Designing a minibinder for a MmcQ/YjbR family protein

A glutamine sits in a loop of this MmcQ/YjbR family DNA-binding protein, beside a strand bearing isoleucine and valine. A 90-residue minibinder covers the site.

Target sequence: MAVIEDVRALGTQLERSYPVYVHGRLKFRVGQIVYVAFSLDESVMGFAFPKEERAALVGGDPRKFQMPSATDLRFNWVHADLASLEPAEARELVVDAWRMVVPQKLARAYDLAHPDGPG

Starting binder: QKLSKDEQYEKIMRKLAKKYHEVLYVAPPDSPESKKFRKEYRRKMRKLYRKQGLEIPEEELEEDYIVNAVAQLIPEDYDEEDYEDFDDDE

Computed backbone of the complex, before any changes:
Amino acid sequence: MAVIEDVRALGTQLERSYPVYVHGRLKFRVGQIVYVAFSLDESVMGFAFPKEERAALVGGDPRKFQMPSATDLRFNWVHADLASLEPAEARELVVDAWRMVVPQKLARAYDLAHPDGPG
Amino acid sequence: QKLSKDEQYEKIMRKLAKKYHEVLYVAPPDSPESKKFRKEYRRKMRKLYRKQGLEIPEEELEEDYIVNAVAQLIPEDYDEEDYEDFDDDE
Repeated sequence: MAVIEDVRALGTQLERSYPVYVHGRLKFRVGQIVYVAFSLDESVMGFAFPKEERAALVGGDPRKFQMPSATDLRFNWVHADLASLEPAEARELVVDAWRMVVPQKLARAYDLAHPDGPG
Repeated sequence: QKLSKDEQYEKIMRKLAKKYHEVLYVAPPDSPESKKFRKEYRRKMRKLYRKQGLEIPEEELEEDYIVNAVAQLIPEDYDEEDYEDFDDDE
């Protein structure tokens, strides 16, 4: 059962990543690009995810993953219920989202430094 | 001669991505370049919506919405080594 504290540190630790609050919601950015965002009550994590694979992810576990709002359907974006995730699973999703928004060189450097993943 | 709404949207988005992709990665959100990007996006999208008799939803004018909409079109294989010789003054 994951909570926001299981992933908060990654928003600072991942290269070029920083946390920011926008209208009371925590978000992780690379440059100006948001790759993770939390709901106001911190129960839902939105994260970058390929929209071509999104239906399969949600269909495979609809209690865990949900489609984004109508206005976000055009984005590479999906939602997860944090309480339905294991902490290690939540951290892997954050790192995967970060890989989508950084150059391959940075993603590869991270993988070399973390052969067992984010933990 | 009119492109569909989706074709006009895509054309605008591709031009903005080409022009501003480096800004989205390296410039602070409060920089002049970032403000210029968002201003141009809002102007073009308001114009697009109004030509179709619509008002653009307020949430589509939000900073993070604008950035993420354009960022999806940034080339995934952008390699810093390829542009060492592109030393341009803007």

None of these binders has been made or assayed, so every structure and outcome is a prediction. Each trial alters the running best, initially the starting binder.

Problem: The binder's Asp64, in helix 3, forms salt bridges with target Lys27 and Arg29 and rests against target Val34. What does D64Q do?

Solution: Predicted binding is reduced, and the binder cannot be placed reliably. Losing the negative charge beside two basic residues probably matters in this setting.

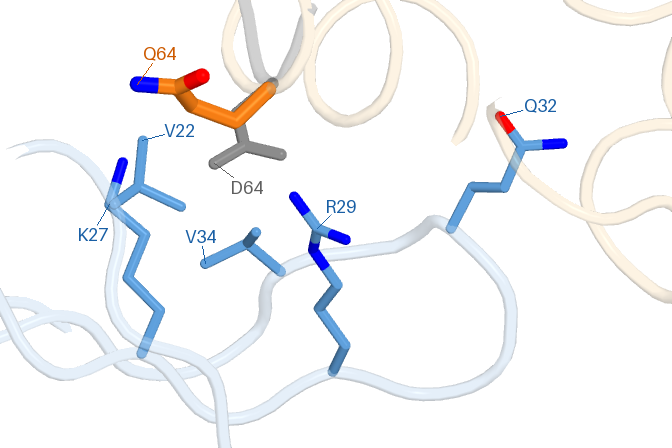
D64Q near target Lys27, Arg29 and Val34, with the old side chain gray, the new one orange and target residues blue. Here and below, any dashes link polar atoms that lie close in one sampled model; some don't hold up in repeat predictions, and the text doesn't count them.

Problem: Binder Val23 hydrogen-bonds through its backbone to target Gln32, Val67 touches target Gln32 and Ile33, and Asn68 bonds to the target's Val34 backbone. How do V23N, V67N and N68V fare?

Solution: The predicted effect is strongly negative, with no dependable pose. Valine cannot make asparagine's side-chain hydrogen bond, though any of the substitutions could be responsible.

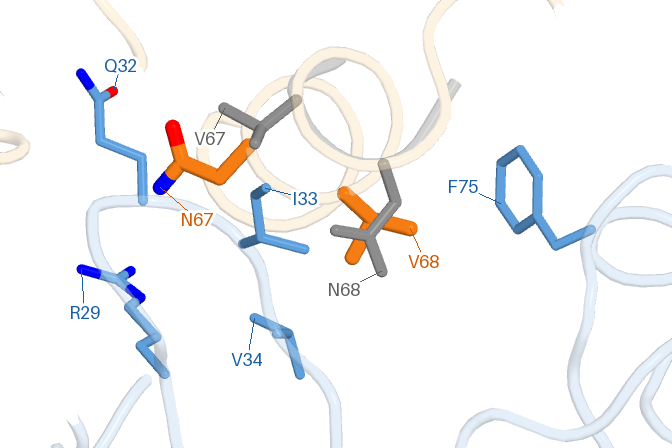
N68V and V67N near target Gln32, Ile33 and Val34.

Problem: Binder Pro29 lies against target Gln32, Glu60 grazes target Arg74, and Asp64 holds its salt bridges. What follows from P29K, E60Q and D64E?

Solution: Predicted affinity decreases sharply and the placement is uncertain. Keeping an acid at position 64 is not enough to carry this combination.

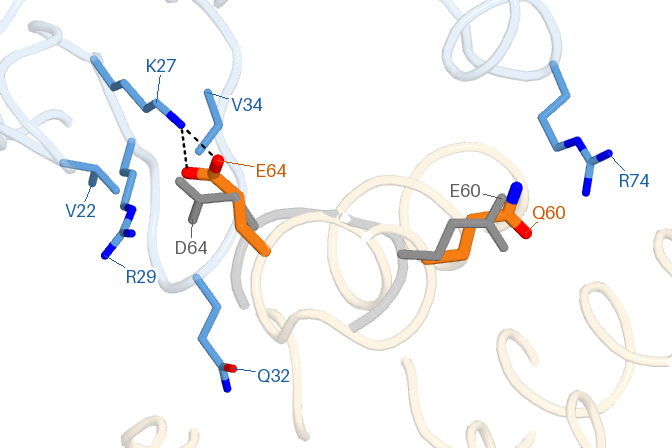
D64E and E60Q near target Lys27, Arg29 and Arg74.

Problem: Tyr65, in binder helix 3, contacts target Thr71 and Phe75 and hydrogen-bonds to Arg74 and the Thr71 backbone. What about Y65E?

Solution: This is a much poorer predicted binder, lacking a trustworthy pose. Glutamate might pair with arginine, but likely cannot replace a ring against Phe75.

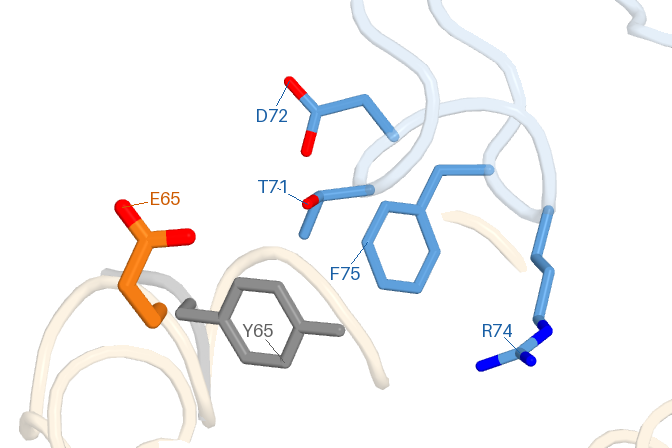
Y65E near target Thr71, Arg74 and Phe75.

Problem: Binder Tyr25 leans on target Ile33, Pro29 on target Gln32, and Tyr65 on target Phe75. What happens with Y25M, P29N and Y65E?

Solution: Predicted binding is greatly reduced, and no clear arrangement emerges. Y65E does similar harm alone, so the other substitutions cannot be judged.

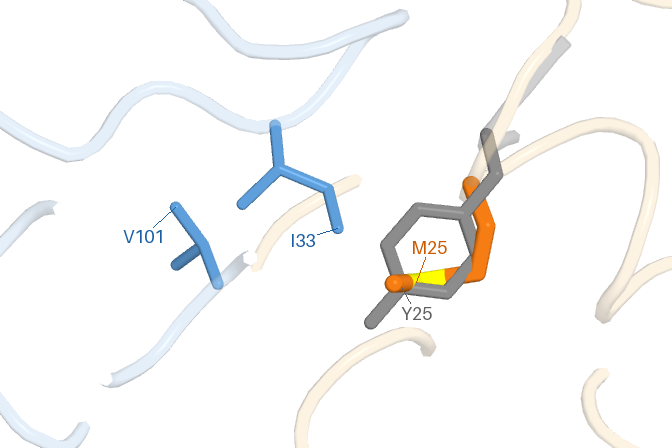
Y25M near target Ile33 and Val101.

Problem: Leu24, late in binder helix 1, shares a backbone-to-backbone hydrogen bond with target Gln32. How does L24Y fare?

Solution: It is predicted to be deleterious, leaving the pose unresolved. Tyrosine has the same backbone, so its larger side chain may disturb the local fit.

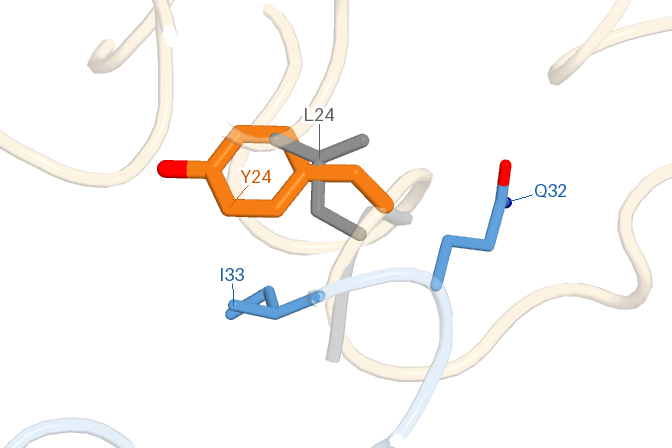
L24Y near target Gln32 and Ile33.

Problem: Val67, in binder helix 3, nestles against target Gln32 and Ile33. What does V67Y do?

Solution: Predicted affinity decreases, and the binder's position becomes doubtful. The space probably suits a compact side chain.

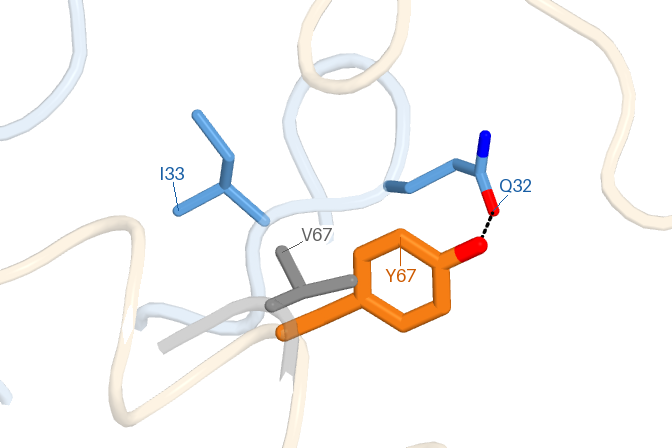
V67Y beside target Gln32 and Ile33.

Problem: Binder Asp64 pairs with target Lys27 and Arg29. What comes of D64N?

Solution: The predicted effect is strongly negative, without a reliable pose. Asparagine keeps the shape but drops the charge, suggesting that this design leans on those salt bridges.

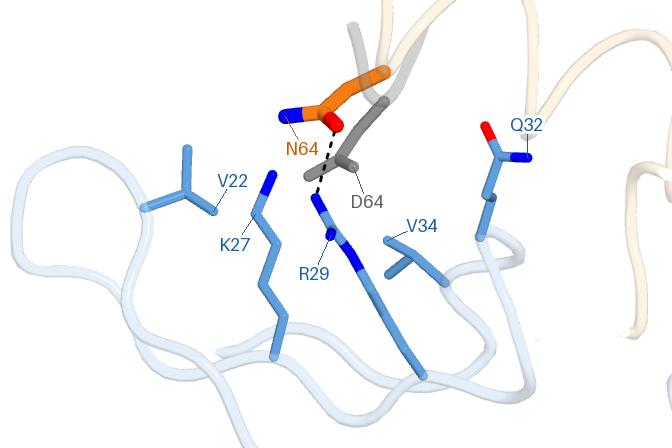
D64N near target Lys27, Arg29 and Val34.

Problem: Asp6, early in binder helix 1, has no lasting target contact. What does D6E do?

Solution: Predicted binding is improved. Glu6 forms a salt bridge with target Arg74, plausibly thanks to its longer reach. D6E joins the running best.

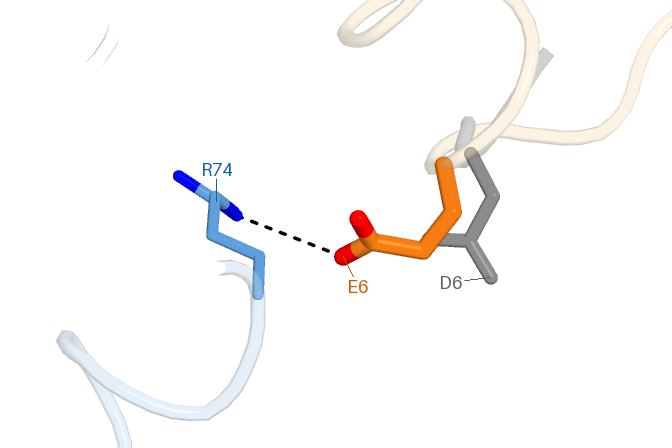
D6E near target Arg74.

Problem: Binder Leu24 and Ala27 bond through their backbones to target Gln32, and Ala71 touches target Ile33. How do L24H, A27H and A71M fare?

Solution: The variant is a far poorer predicted binder and finds no settled placement. Bulkier side chains may crowd the site, but their effects cannot be separated.

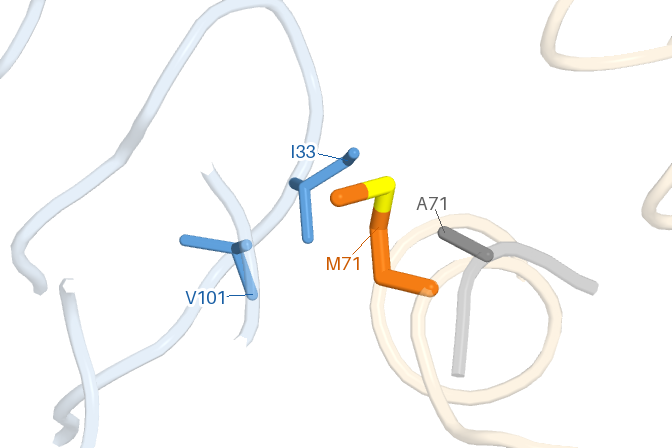
A71M near target Ile33 and Val101.

Problem: Val26, at the end of binder helix 1, makes no consistent target contact. What about V26F?

Solution: Predicted affinity increases. Phe26 lies against target Arg16, and aromatic rings generally pair well with arginine. Binder Gln72 gains a hydrogen bond to target Asn76, while Glu6 loses its salt bridge. V26F is carried forward.

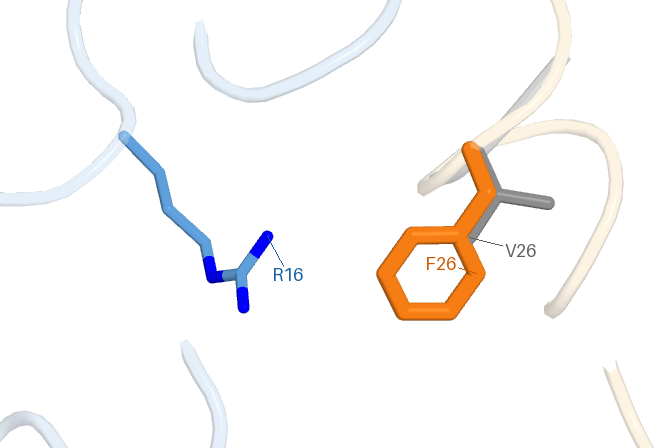
V26F beside target Arg16.

Problem: Lys5, in binder helix 1, does not regularly touch the target. What does K5L do?

Solution: Predicted binding is reduced. Leu5 also stays clear of the target, and the Glu6 salt bridge returns, so the contacts do not explain the loss.

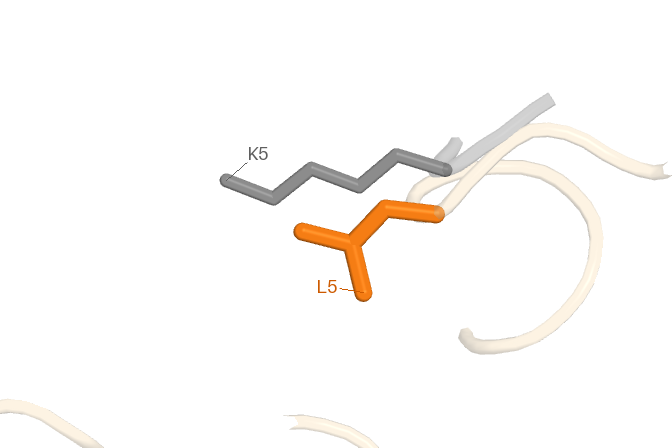
K5L, with no target residue close enough to draw.

Problem: Binder Ile56 sits in a loop without lasting target contact, Asp64 holds its salt bridges, and Asn68 bonds to the target's Val34 backbone while touching Val34 and Phe75. What follows from I56P, D64Q and N68Q?

Solution: The set is predicted to be highly deleterious, with the pose undetermined. Lost charge or a loop distorted by proline could contribute.

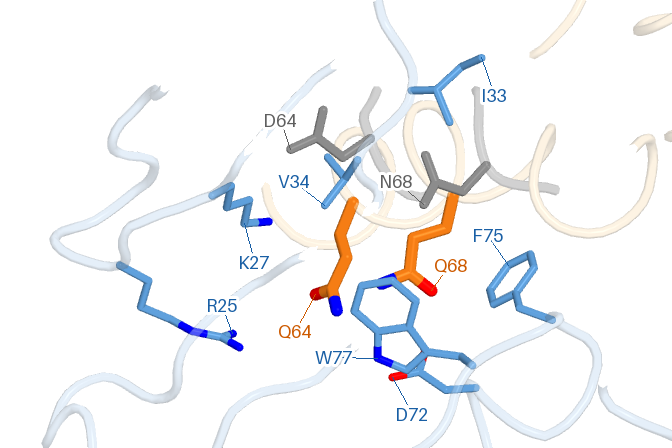
N68Q and D64Q near target Lys27, Val34 and Phe75.

Problem: Binder Asn68 contacts target Val34 and Phe75. What does N68Q do alone?

Solution: Predicted binding is essentially unchanged. Gln68 keeps the Phe75 contact but loses Val34, hydrogen bond included, apparently at little cost. The running best keeps Asn68.

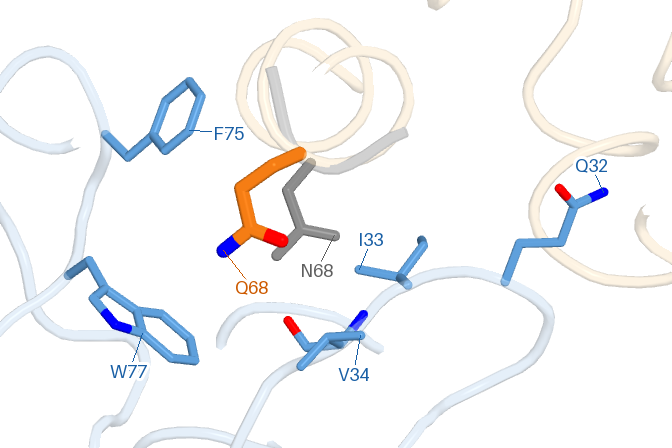
N68Q near target Val34 and Phe75.

Problem: Binder Ala27 bonds through its backbone to target Gln32, Tyr65 bonds to target Thr71 and Arg74, and Glu80 pairs with target Arg16. How do A27D, Y65F and E80Q fare?

Solution: The predicted effect is negative. Asp27 keeps the backbone bond. Phe65 rests against Arg74 and Phe75 without hydrogen bonds, and Gln80 loses the salt bridge. Either polar loss could be responsible.

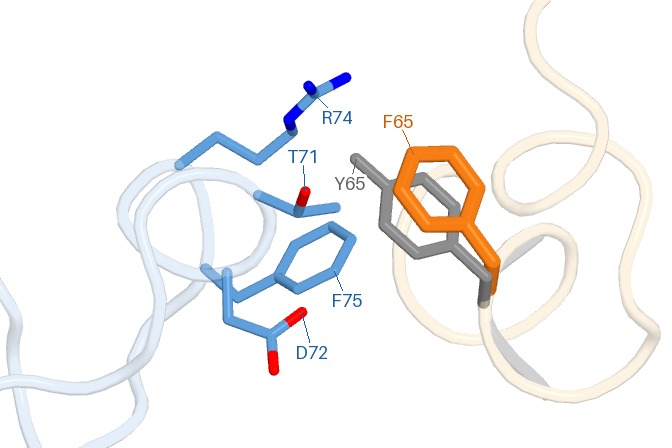
Y65F near target Thr71, Arg74 and Phe75.

Problem: Glu63, near the start of binder helix 3, has no regular target contact. Asp64 pairs with target Lys27 and Arg29, and Asn68 bonds to target Val34. What happens with E63P, D64Q and N68Q?

Solution: Predicted affinity increases, and all three join the running best. Gln64 bonds to the target's Gln32 backbone and Gln68 to its Val34 backbone. Binder Tyr25 now touches target Pro103, and Gln72 bonds to the target's Arg74 backbone, while Tyr65 loses its bond to target Thr71.

The same glutamines fare badly alongside I56P, so context matters. Pro63 makes no lasting target contact but may steady the start of the helix, although it is never tried alone.

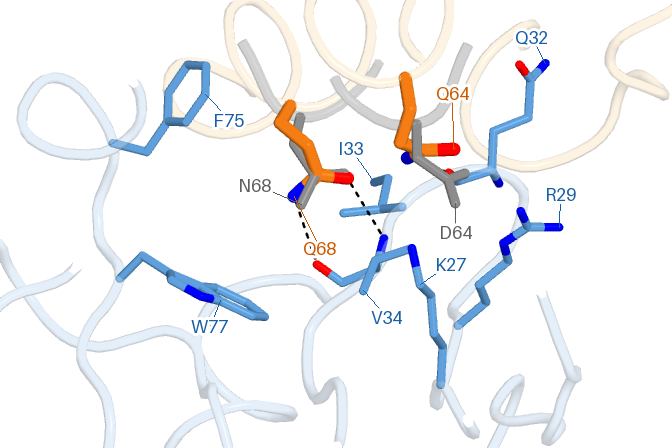
D64Q and N68Q near target Arg29, Gln32, Val34 and Phe75.

Problem: Arg38, in binder helix 2, only brushes target Gln32. What does R38Y do?

Solution: It is predicted to be beneficial. Tyr38 hydrogen-bonds to Gln32, perhaps because its rigid ring holds the hydroxyl in place. R38Y is retained.

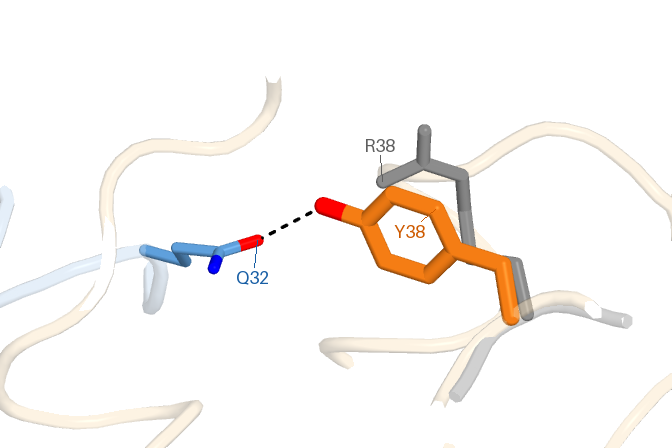
R38Y beside target Gln32.

Problem: Binder Ala27 and Ser34 hydrogen-bond to target Gln32, while Glu80 now lacks a stable contact. How do A27V, S34F and E80V fare?

Solution: Predicted binding is greatly reduced, with no convincing pose. Phenylalanine removes serine's hydroxyl and may crowd Gln32, but no substitution is isolated.

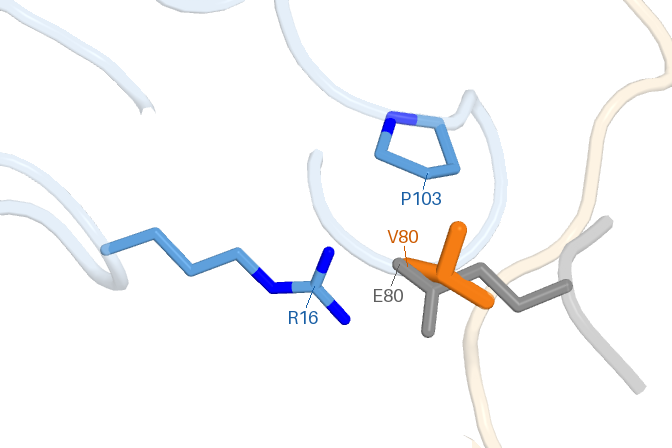
E80V near target Arg16 and Pro103.

The best design overall carries D6E, V26F, R38Y, E63P, D64Q and N68Q. It is a far better predicted binder than the start, with a confidently modelled interface.

Final binder: QKLSKEEQYEKIMRKLAKKYHEVLYFAPPDSPESKKFYKEYRRKMRKLYRKQGLEIPEEELEPQYIVQAVAQLIPEDYDEEDYEDFDDDE

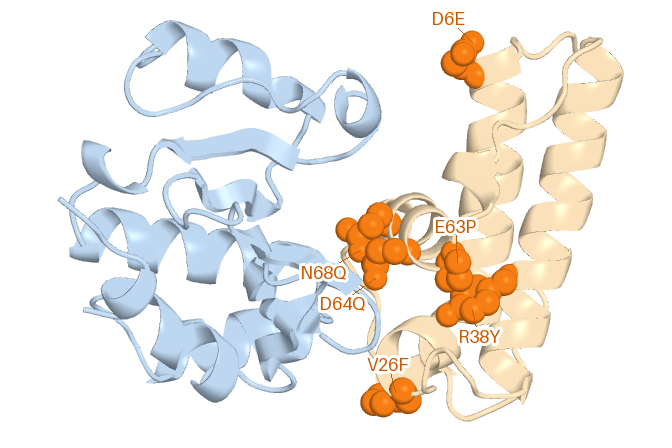
The final complex, with the target pale blue, the binder pale orange and side chains that differ from the start as orange spheres.

The predictions favor surrounding target Gln32 with hydrogen bonds, from the binder's backbone at 23, 24 and 27 and from Ser34 and Tyr38. Target Ile33 takes compact Val67 and Ala71 alongside the ring of Tyr25. Target Arg16 suits an aromatic residue at binder position 26, while target Arg74 and Phe75 suit Tyr65, with acids nearby for the arginine.

Along helix 3, binder amides at 68 and 72 bond to the target's backbone. Position 64 favors aspartate in the starting setting, but glutamine works together with Pro63 and Gln68, reaching target Arg29 and Gln32. The predictions argue against tyrosine at binder positions 24 or 67, glutamate at 65, leucine at 5, and removing the charge at 64 on its own.